A tyrosine on one helix of the target, a bacterial endonuclease, offers both an aromatic ring and a hydroxyl beside a patch of leucines and phenylalanines edged with charged residues. The binder is a helical miniprotein of 94 residues. All structures are computed, and every effect on binding comes from a calculation rather than a measurement.

Target sequence: MNLFEGAKRTHPSRRHPAAQHFANEVERDFAHLLDLYGLQWRYEPRDFVIARDERGRTTRSFRPDFYLPRLDLYVEITAMRQALVTQKNSKIRGFRALFPEVRLEVLYRRDLEDFFTRHGLALPECRPTQGA

Starting binder sequence: MAEEELKRLLKELIRRLDELGEDTPEMKELKEYLKEVIFEIPEYPEEDIRALIKLAKFFKKILDSDAGKKSLSRFLMRTGAYQLREAIERIRKQ

Here is the predicted structure of the unmutated complex.
């Protein structure tokens, strides 16, 4: 741990997960993992317009969960393993067709939860009353 | 000692990266980079060597998890490799 924090740089290159409002615990745990790695991240960094009506108004957009500037990489965490034909997968397909040069990694919530559990990376707030 | 443990870990990481067969430019550059770093280890401060051992062990755990066949494993390999390189670069620039 000291090497990750050993630089002792108190400057804004790091973001504190507890100060960010996340949509769910998996996204919060993911941000904590990024902090352990010392990777800068931005939560819900931008909307990509993937469809407009004839008046130019946005009718569909896609907003990835994270952006990692040092890797120039967007990350989307999804719950839908069976999402071959869901609204979210349709948006991701539209995004990839319109922004082929934008790097996007899609991670599945179940896989992240299994990884966190298997490797002891779950945050302290996970289910103390349910797991007792 | 710590030098020999880190050297052994870095050689194992290189072997595991070769076995995974990921020939992305990033992984190829990482392998060559680690080969060079192995010769520099005796010059590193012992505390930095011990910190690198912890980081290398964690990266090895990622490679050993057999998760390399999923998007999560691919992501973790990219980030772990990047972090190991960044940690070494900080030591080299001291």
């Amino acid at each position: 741990m000291n090497l990750f924090e050993g630089a002792k740089r108190t400057h804004p290159s790091r973001r504190h997960p507890a100060a960010q409002h996340f949509a769910n615990e998996v996204e919060r745990d993911f941000a904590h993992l990024l902090d352990l790695y010392g990777l800068q991240w931005r939560y819900e960094p931008r909307d990509f317009v993937i469809a407009r009506d004839e008046r130019g108004r946005t009718t569909r957009s896609f907003r990835p969960d994270f952006y990692l500037p040092r890797l120039d990489l967007y990350v989307e965490i999804t719950a839908m393993r069976q999402a071959l034909v869901t609204q979210k997968n349709s948006k991701i397909r539209g995004f990839r067709a319109l922004f082929p040069e934008v790097r996007l990694e899609v991670l599945y919530r179940r896989d992240l939860e299994d990884f966190f559990t298997r490797h002891g990376l779950a945050l302290p707030e996970c289910r103390p009353t349910q797991g007792a | 000692m710590a030098e020999e443990e880190l050297k052994r870990l870095l050689k194992e990481l290189i072997r595991r990266l070769d076995e995974l067969g990921e020939d992305t430019p990033e992984m190829k550059e990482l392998k060559e980079y680690l080969k060079e770093v192995i010769f520099e280890i005796p010059e590193y401060p012992e505390e930095d060597i011990r910190a690198l051992i912890k980081l290398a062990k964690f990266f090895k755990k990622i490679l050993d998890s057999d998760a390399g066949k999923k998007s999560l494993s691919r992501f973790l390999m990219r980030t772990g490799a990047y972090q190991l390189r960044e940690a070494i670069e900080r030591i080299r620039k001291q």

The binder initially meets the target through its fourth helix and Phe58 of its third. Swaps are always in the binder, and each round is compared with the working design, the best so far.

Round 1 swaps Arg74 to Tyr on the fourth helix, where the arginine forms a salt bridge with target Glu105. The variant ranks lower. It has no reliable pose, but the loss of a positive charge facing the glutamate is a plausible cause.

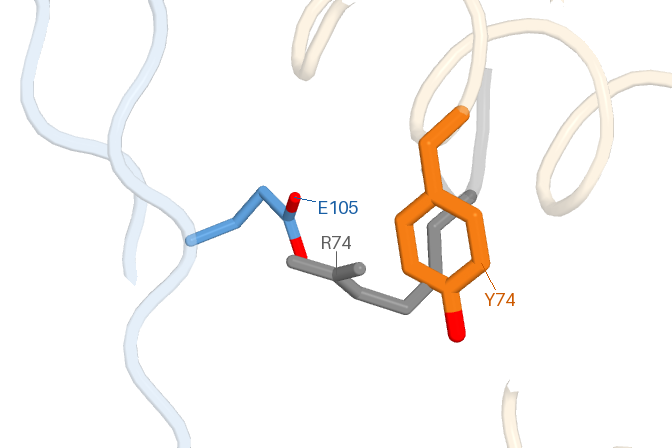
Arg74 to Tyr beside Glu105, with the old side chain gray, the new one orange and target residues blue. Each close-up shows one of several predicted models, with close polar atoms joined by dashes; the text goes by what most predictions agree on, which may be fewer bonds.

Round 2 changes Phe75 to Met, replacing a ring that rests on target Phe30, Leu68, Leu73 and Leu107. This is predicted to weaken binding. The placement becomes uncertain; a flexible methionine probably fills this hydrophobic pocket less well than a broad, rigid ring.

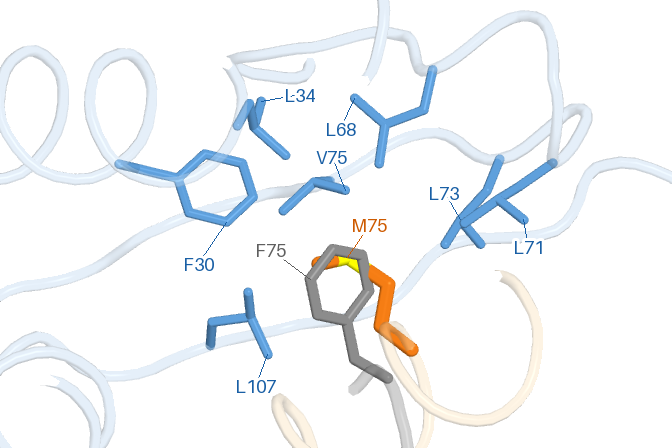
Phe75 to Met among target Phe30, Leu68, Leu73 and Leu107.

Round 3 pairs Leu76 to Tyr with Glu86 to Leu. The leucine lies against target Phe115, and the glutamate pairs with target Arg70. The calculation disfavors the combination and finds no dependable arrangement. Either crowding near Phe115 or the missing charge could be responsible.

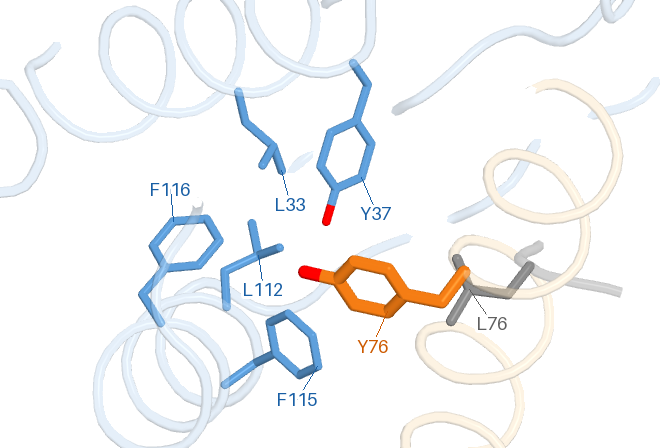
Leu76 to Tyr near target Tyr37, Leu112 and Phe115.

Round 4 swaps Phe58 to Tyr on the third helix, where the ring leans on target Tyr37. The variant is expected to be a much stronger binder and becomes the working design. Tyr58 keeps the packing and adds a hydrogen bond to Tyr37. The pose shifts: binder Phe59 reaches Tyr37 and Ile62 reaches target Phe115 and His119, while Leu72 leaves target Leu107 and Leu112. The hydroxyl likely helps seat the third helix against the target.

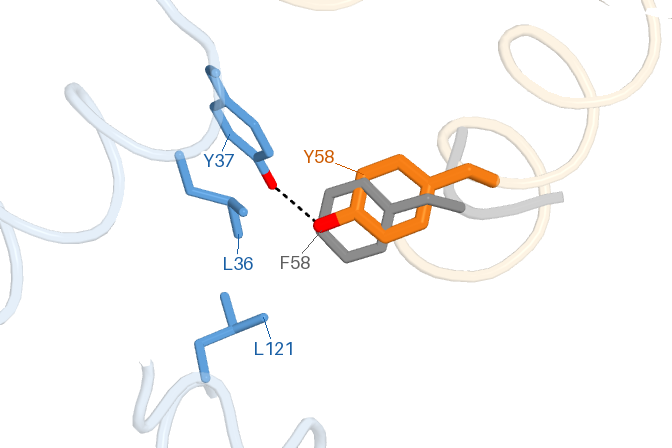
Phe58 to Tyr with target Leu36, Tyr37 and Leu121.

Round 5 combines Ile62 to Pro, Leu72 to Ile, Tyr82 to Phe and Gln83 to His. The first three touch target Phe115 and His119, Asp111 and Phe115, and Leu71, respectively; Gln83 hydrogen-bonds to the Tyr37 backbone. The set ranks far lower, without a trustworthy pose. Proline may disrupt the third helix, though its effect is not isolated.

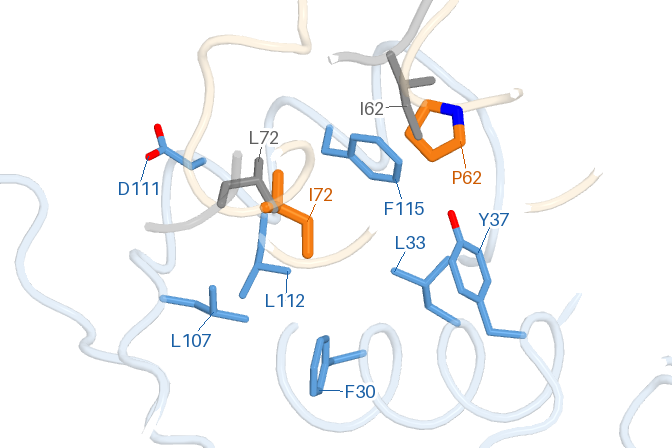
Leu72 to Ile and Ile62 to Pro near target Tyr37, Asp111 and Phe115.

In round 6, Leu72 to Asn and Leu76 to Tyr replace leucines that both touch target Phe115, the first also meeting Asp111. Together they are predicted to destabilize the complex greatly. No clear binding mode emerges, perhaps because a polar amide and a bulky phenol fit poorly where leucines cover the ring.

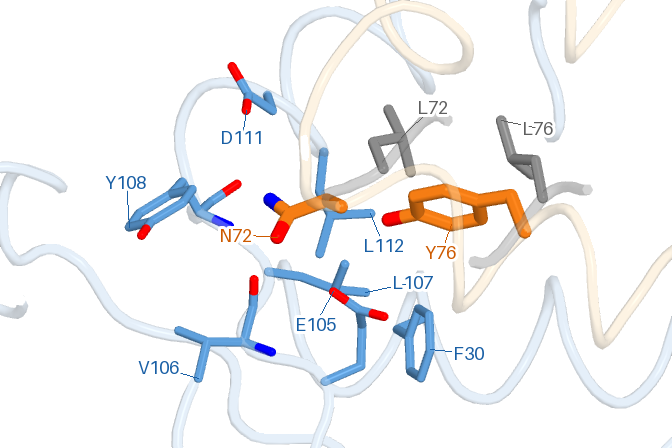
Leu72 to Asn and Leu76 to Tyr, overlaid on the earlier pose, near target Leu107, Asp111 and Leu112.

Round 7 makes the swaps Glu26 to Gly, Lys69 to Leu, Leu76 to Ile and Arg78 to Lys. Glu26, on the second helix, grazes target Arg103, and Arg78 sits near that same positive charge. Lys69, in a loop, touches target Asp111 and pairs with Asp114 close to Arg118; Leu76 meets Phe115. The result is expected to be a weaker binder. Ile76 retains its contact, Lys78 pairs with target Glu105 and binder Ala51 reaches target Leu3, but losing the Asp114 salt bridge or placing glycine in a helix may outweigh these gains.

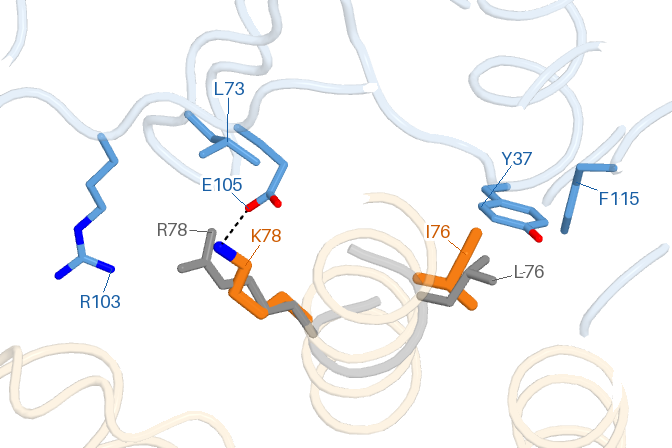
Arg78 to Lys and Leu76 to Ile with target Arg103, Glu105 and Phe115.

Round 8 alters the fourth helix with Leu72 to Ile, Arg74 to Ile, Phe75 to Ile and Glu86 to Arg. The original residues meet target Asp111 and Phe115, Glu105, the Phe30 pocket and Arg70, respectively. The calculation strongly disfavors this variant and cannot place it reliably. Lost salt bridges and a smaller side chain for the pocket could all contribute.

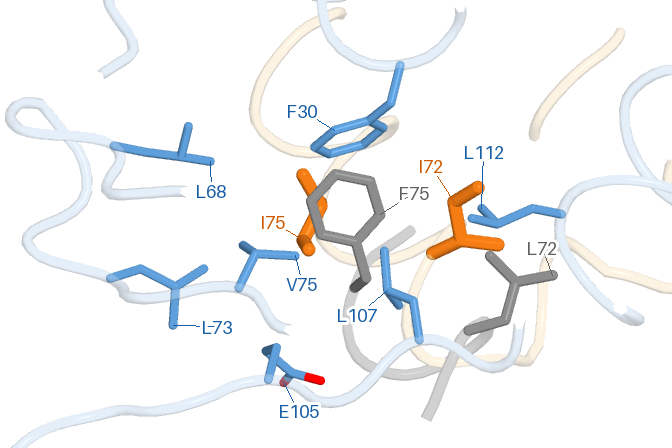
Phe75 to Ile and Leu72 to Ile near target Phe30, Leu68, Leu73 and Leu107.

Round 9 brings Ser65 to Asn and Asp66 to Glu on the third helix. The serine brushes target Arg118 and His119, while the aspartate pairs with the former and hydrogen-bonds to the latter. These swaps are predicted to weaken binding sharply. The pose is unresolved, and the contacts do not explain why such mild changes cost so much.

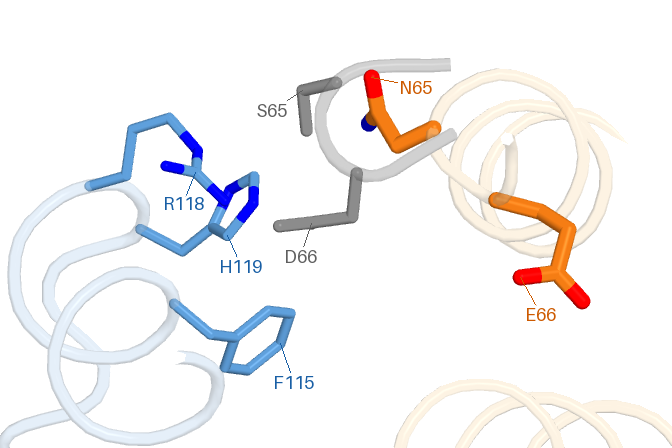
Asp66 to Glu and Ser65 to Asn, overlaid on the earlier pose, by target Arg118 and His119.

Round 10 uses Arg74 to Gln and Glu86 to Gln, neutralizing the partners of target Glu105 and Arg70. The variant ranks much lower and lacks a credible pose. Glutamine can still form hydrogen bonds, so charge itself may matter at one or both positions.

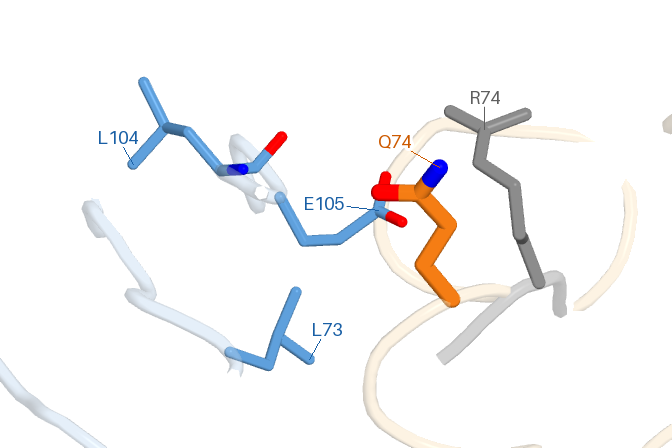
Arg74 to Gln, overlaid on the earlier pose, near target Leu73 and Glu105.

Round 11 joins Ser65 to Asp with Ala87 to Tyr. The serine only skims target Arg118 and His119, and the alanine, on the fourth helix, has no stable partner. The pair is predicted to stabilize the complex and enters the working design. Asp65 packs against both residues, with a backbone hydrogen bond to Arg118, and Tyr87 reaches target Phe4. An acid beside an arginine and added aromatic packing could each help.

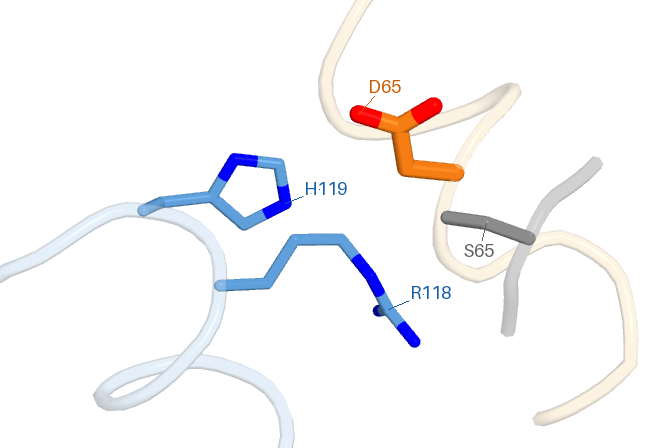
Ser65 to Asp beside target Arg118 and His119.

Round 12 tries Ser71 to Glu and Glu86 to Arg on the fourth helix. Ser71 hydrogen-bonds to the backbone of target Val106, and Glu86 pairs with Arg70. A much weaker binder is expected, with no settled orientation. Arg86 may repel Arg70, and Glu71 may be too large or too close to target Glu105.

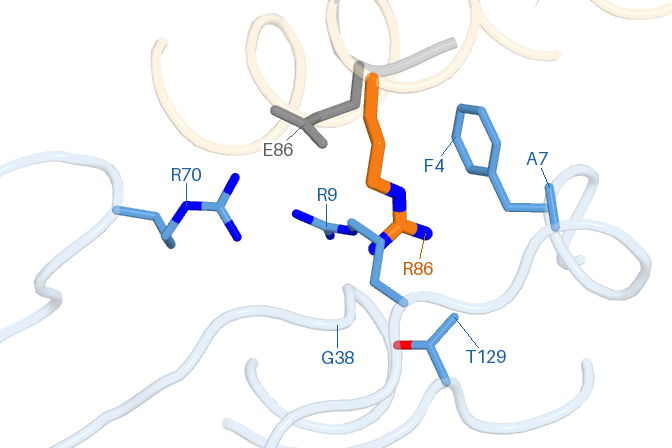
Glu86 to Arg, overlaid on the earlier pose, near target Arg9 and Arg70.

Round 13 comprises Tyr58 to Glu, Asp66 to Asn, Arg74 to Gln and Glu86 to Lys. Tyr58 engages target Tyr37 and Leu123; the others form salt bridges with Arg118, Glu105 and Arg70, respectively. The set is heavily disfavored by the calculation. Its pose is uncertain, and the lost ring and altered charges cannot be weighed separately.

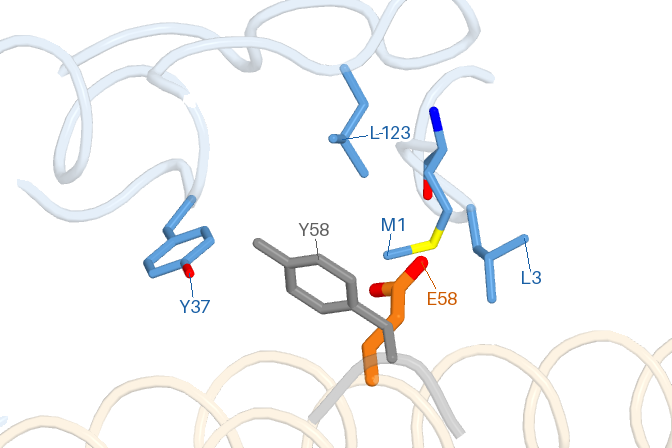
Tyr58 to Glu, overlaid on the earlier pose, near target Tyr37 and Leu123.

Round 14 swaps Phe75 to Val, in the pocket of target Phe30, Leu68 and Leu107, and Leu76 to Ile, against Phe115. This is predicted to destabilize the complex severely. Val75 touches Phe30, Glu105 and Leu107 but misses Leu68, while Ile76 keeps Phe115. The binder shifts toward target Cys126, losing the Tyr58 hydrogen bond and the Lys69 salt bridge. Valine probably underfills the pocket, although isoleucine may share responsibility.

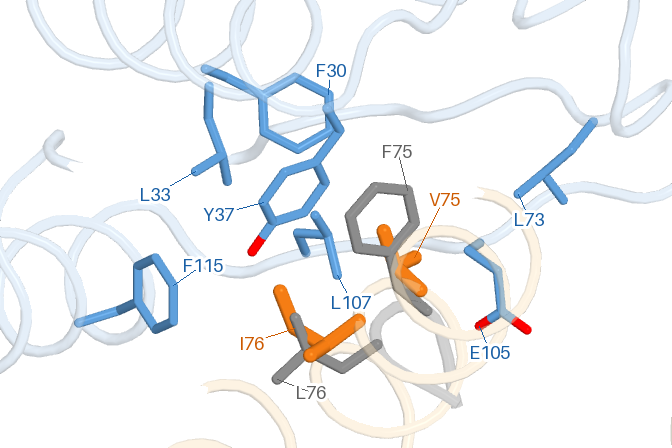
Phe75 to Val and Leu76 to Ile with target Phe30, Leu107 and Phe115.

Round 15 couples Leu55 to Ala, on the third helix against target Phe4, with Gln83 to Lys, at the hydrogen bond to the Tyr37 backbone. The design ranks far lower. Ala55 has no lasting contact, Lys83 moves to target Leu36 and Leu123, and the shifted pose separates binder Tyr58 and Phe59 from Tyr37. Losing this hold on the tyrosine is a likely cause.

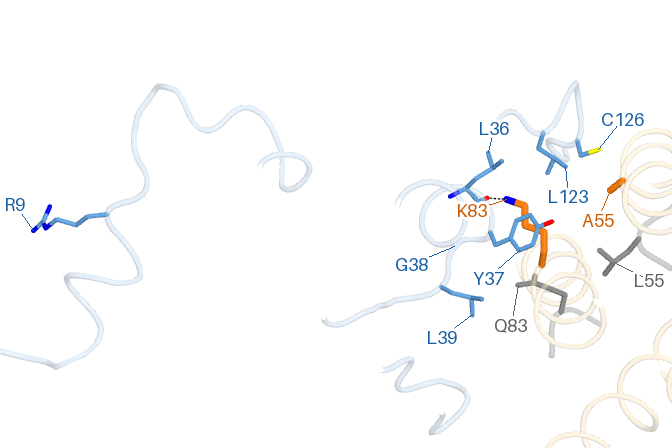
Gln83 to Lys and Leu55 to Ala near target Leu36, Tyr37 and Leu123.

Round 16 introduces Ile62 to Val, Lys69 to Phe, Tyr82 to Ala and Gln83 to Leu. Ile62 meets target Phe115 and His119, Lys69 pairs with Asp114, Tyr82 covers Leu39, Arg70 and Leu71, and Gln83 bonds to the Tyr37 backbone. The swaps are predicted to weaken binding greatly. No convincing pose remains, plausibly because packing and polar links are removed together.

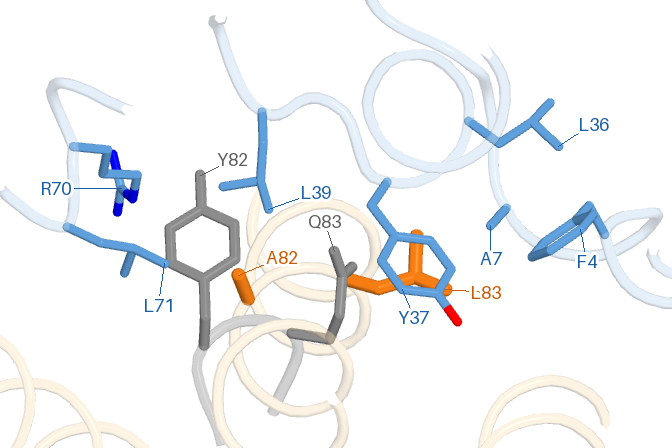
Gln83 to Leu and Tyr82 to Ala near target Tyr37, Leu39, Arg70 and Leu71.

Round 17 applies Asp66 to Asn, Ser71 to Ala, Tyr82 to Phe and Ile88 to Val. Asp66 engages target Arg118 and His119, Ser71 and Tyr82 hydrogen-bond to the Val106 backbone and Arg70, respectively, and Ile88 has no regular partner. The calculation favors the set, which becomes the working design. Asn66 keeps the His119 bond without the salt bridge, Ala71 grazes the Val106 strand, Phe82 still covers Leu39, Arg70 and Leu71, and Val88 stays clear. Binder Lys69 no longer sits near Arg118, which may ease repulsion, but the contacts do not fully explain the gain.

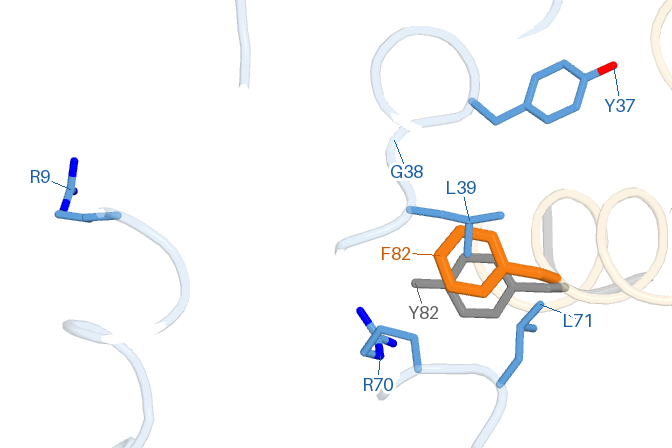
Tyr82 to Phe among target Leu39, Arg70 and Leu71.

Round 18 swaps Glu26 to Tyr, whose acid now pairs with target Arg103, and Ile62 to His, which lies on Phe115 and His119. The variant is expected to be a far weaker binder. Its placement is unreliable; the lost salt bridge or a polar ring against Phe115 could account for this.

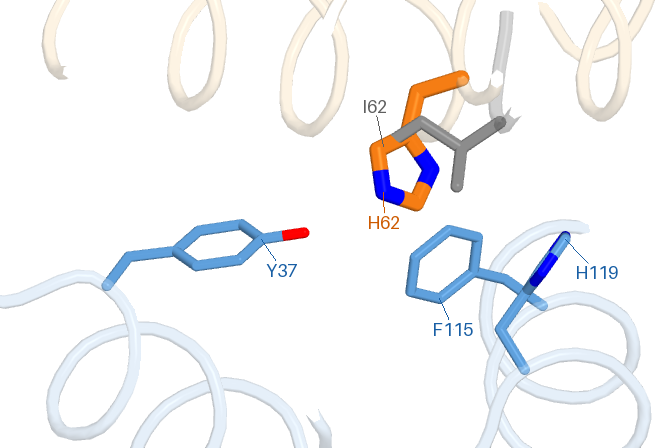
Ile62 to His, overlaid on the earlier pose, near target Tyr37, Phe115 and His119.

The best design is that of round 17, which ranks far higher than the start and has a confidently predicted interface. It carries Phe58 to Tyr, Ser65 to Asp, Asp66 to Asn, Ser71 to Ala, Tyr82 to Phe, Ala87 to Tyr and Ile88 to Val.

Final binder sequence: MAEEELKRLLKELIRRLDELGEDTPEMKELKEYLKEVIFEIPEYPEEDIRALIKLAKYFKKILDDNAGKKALSRFLMRTGAFQLREYVERIRKQ

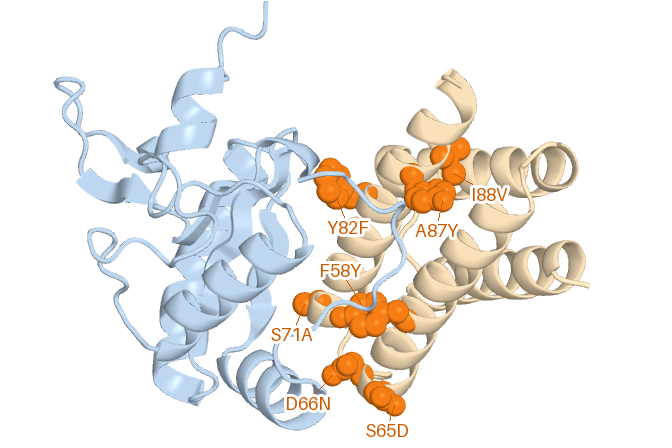
The final complex, with the target pale blue, the binder pale orange and side chains that differ from the start as orange spheres.

The predictions favor a binder that holds target Tyr37 with a hydrogen-bonding ring at position 58 and a glutamine at 83 reaching its backbone. They also favor binder Phe75 in the Phe30 pocket, aliphatic Ile62, Leu72 and Leu76 around target Phe115, and an aromatic ring at 82 over target Leu39 and Leu71. Around this core, binder Arg74, Glu86, Lys69 and Glu26 complement target Glu105, Arg70, Asp114 and Arg103, while Asp65 and Asn66 meet the Arg118 and His119 edge. Only the preferences at 58, 74 and 75 rest on single swaps.

The calculations argue against replacing the ring at 75 with an aliphatic side chain, crowding Phe115 with polar groups, and removing or reversing the charges at 74 and 86. Not every polar contact is needed, however: the favored design gives up the Arg118 salt bridge and the hydroxyls at 71 and 82.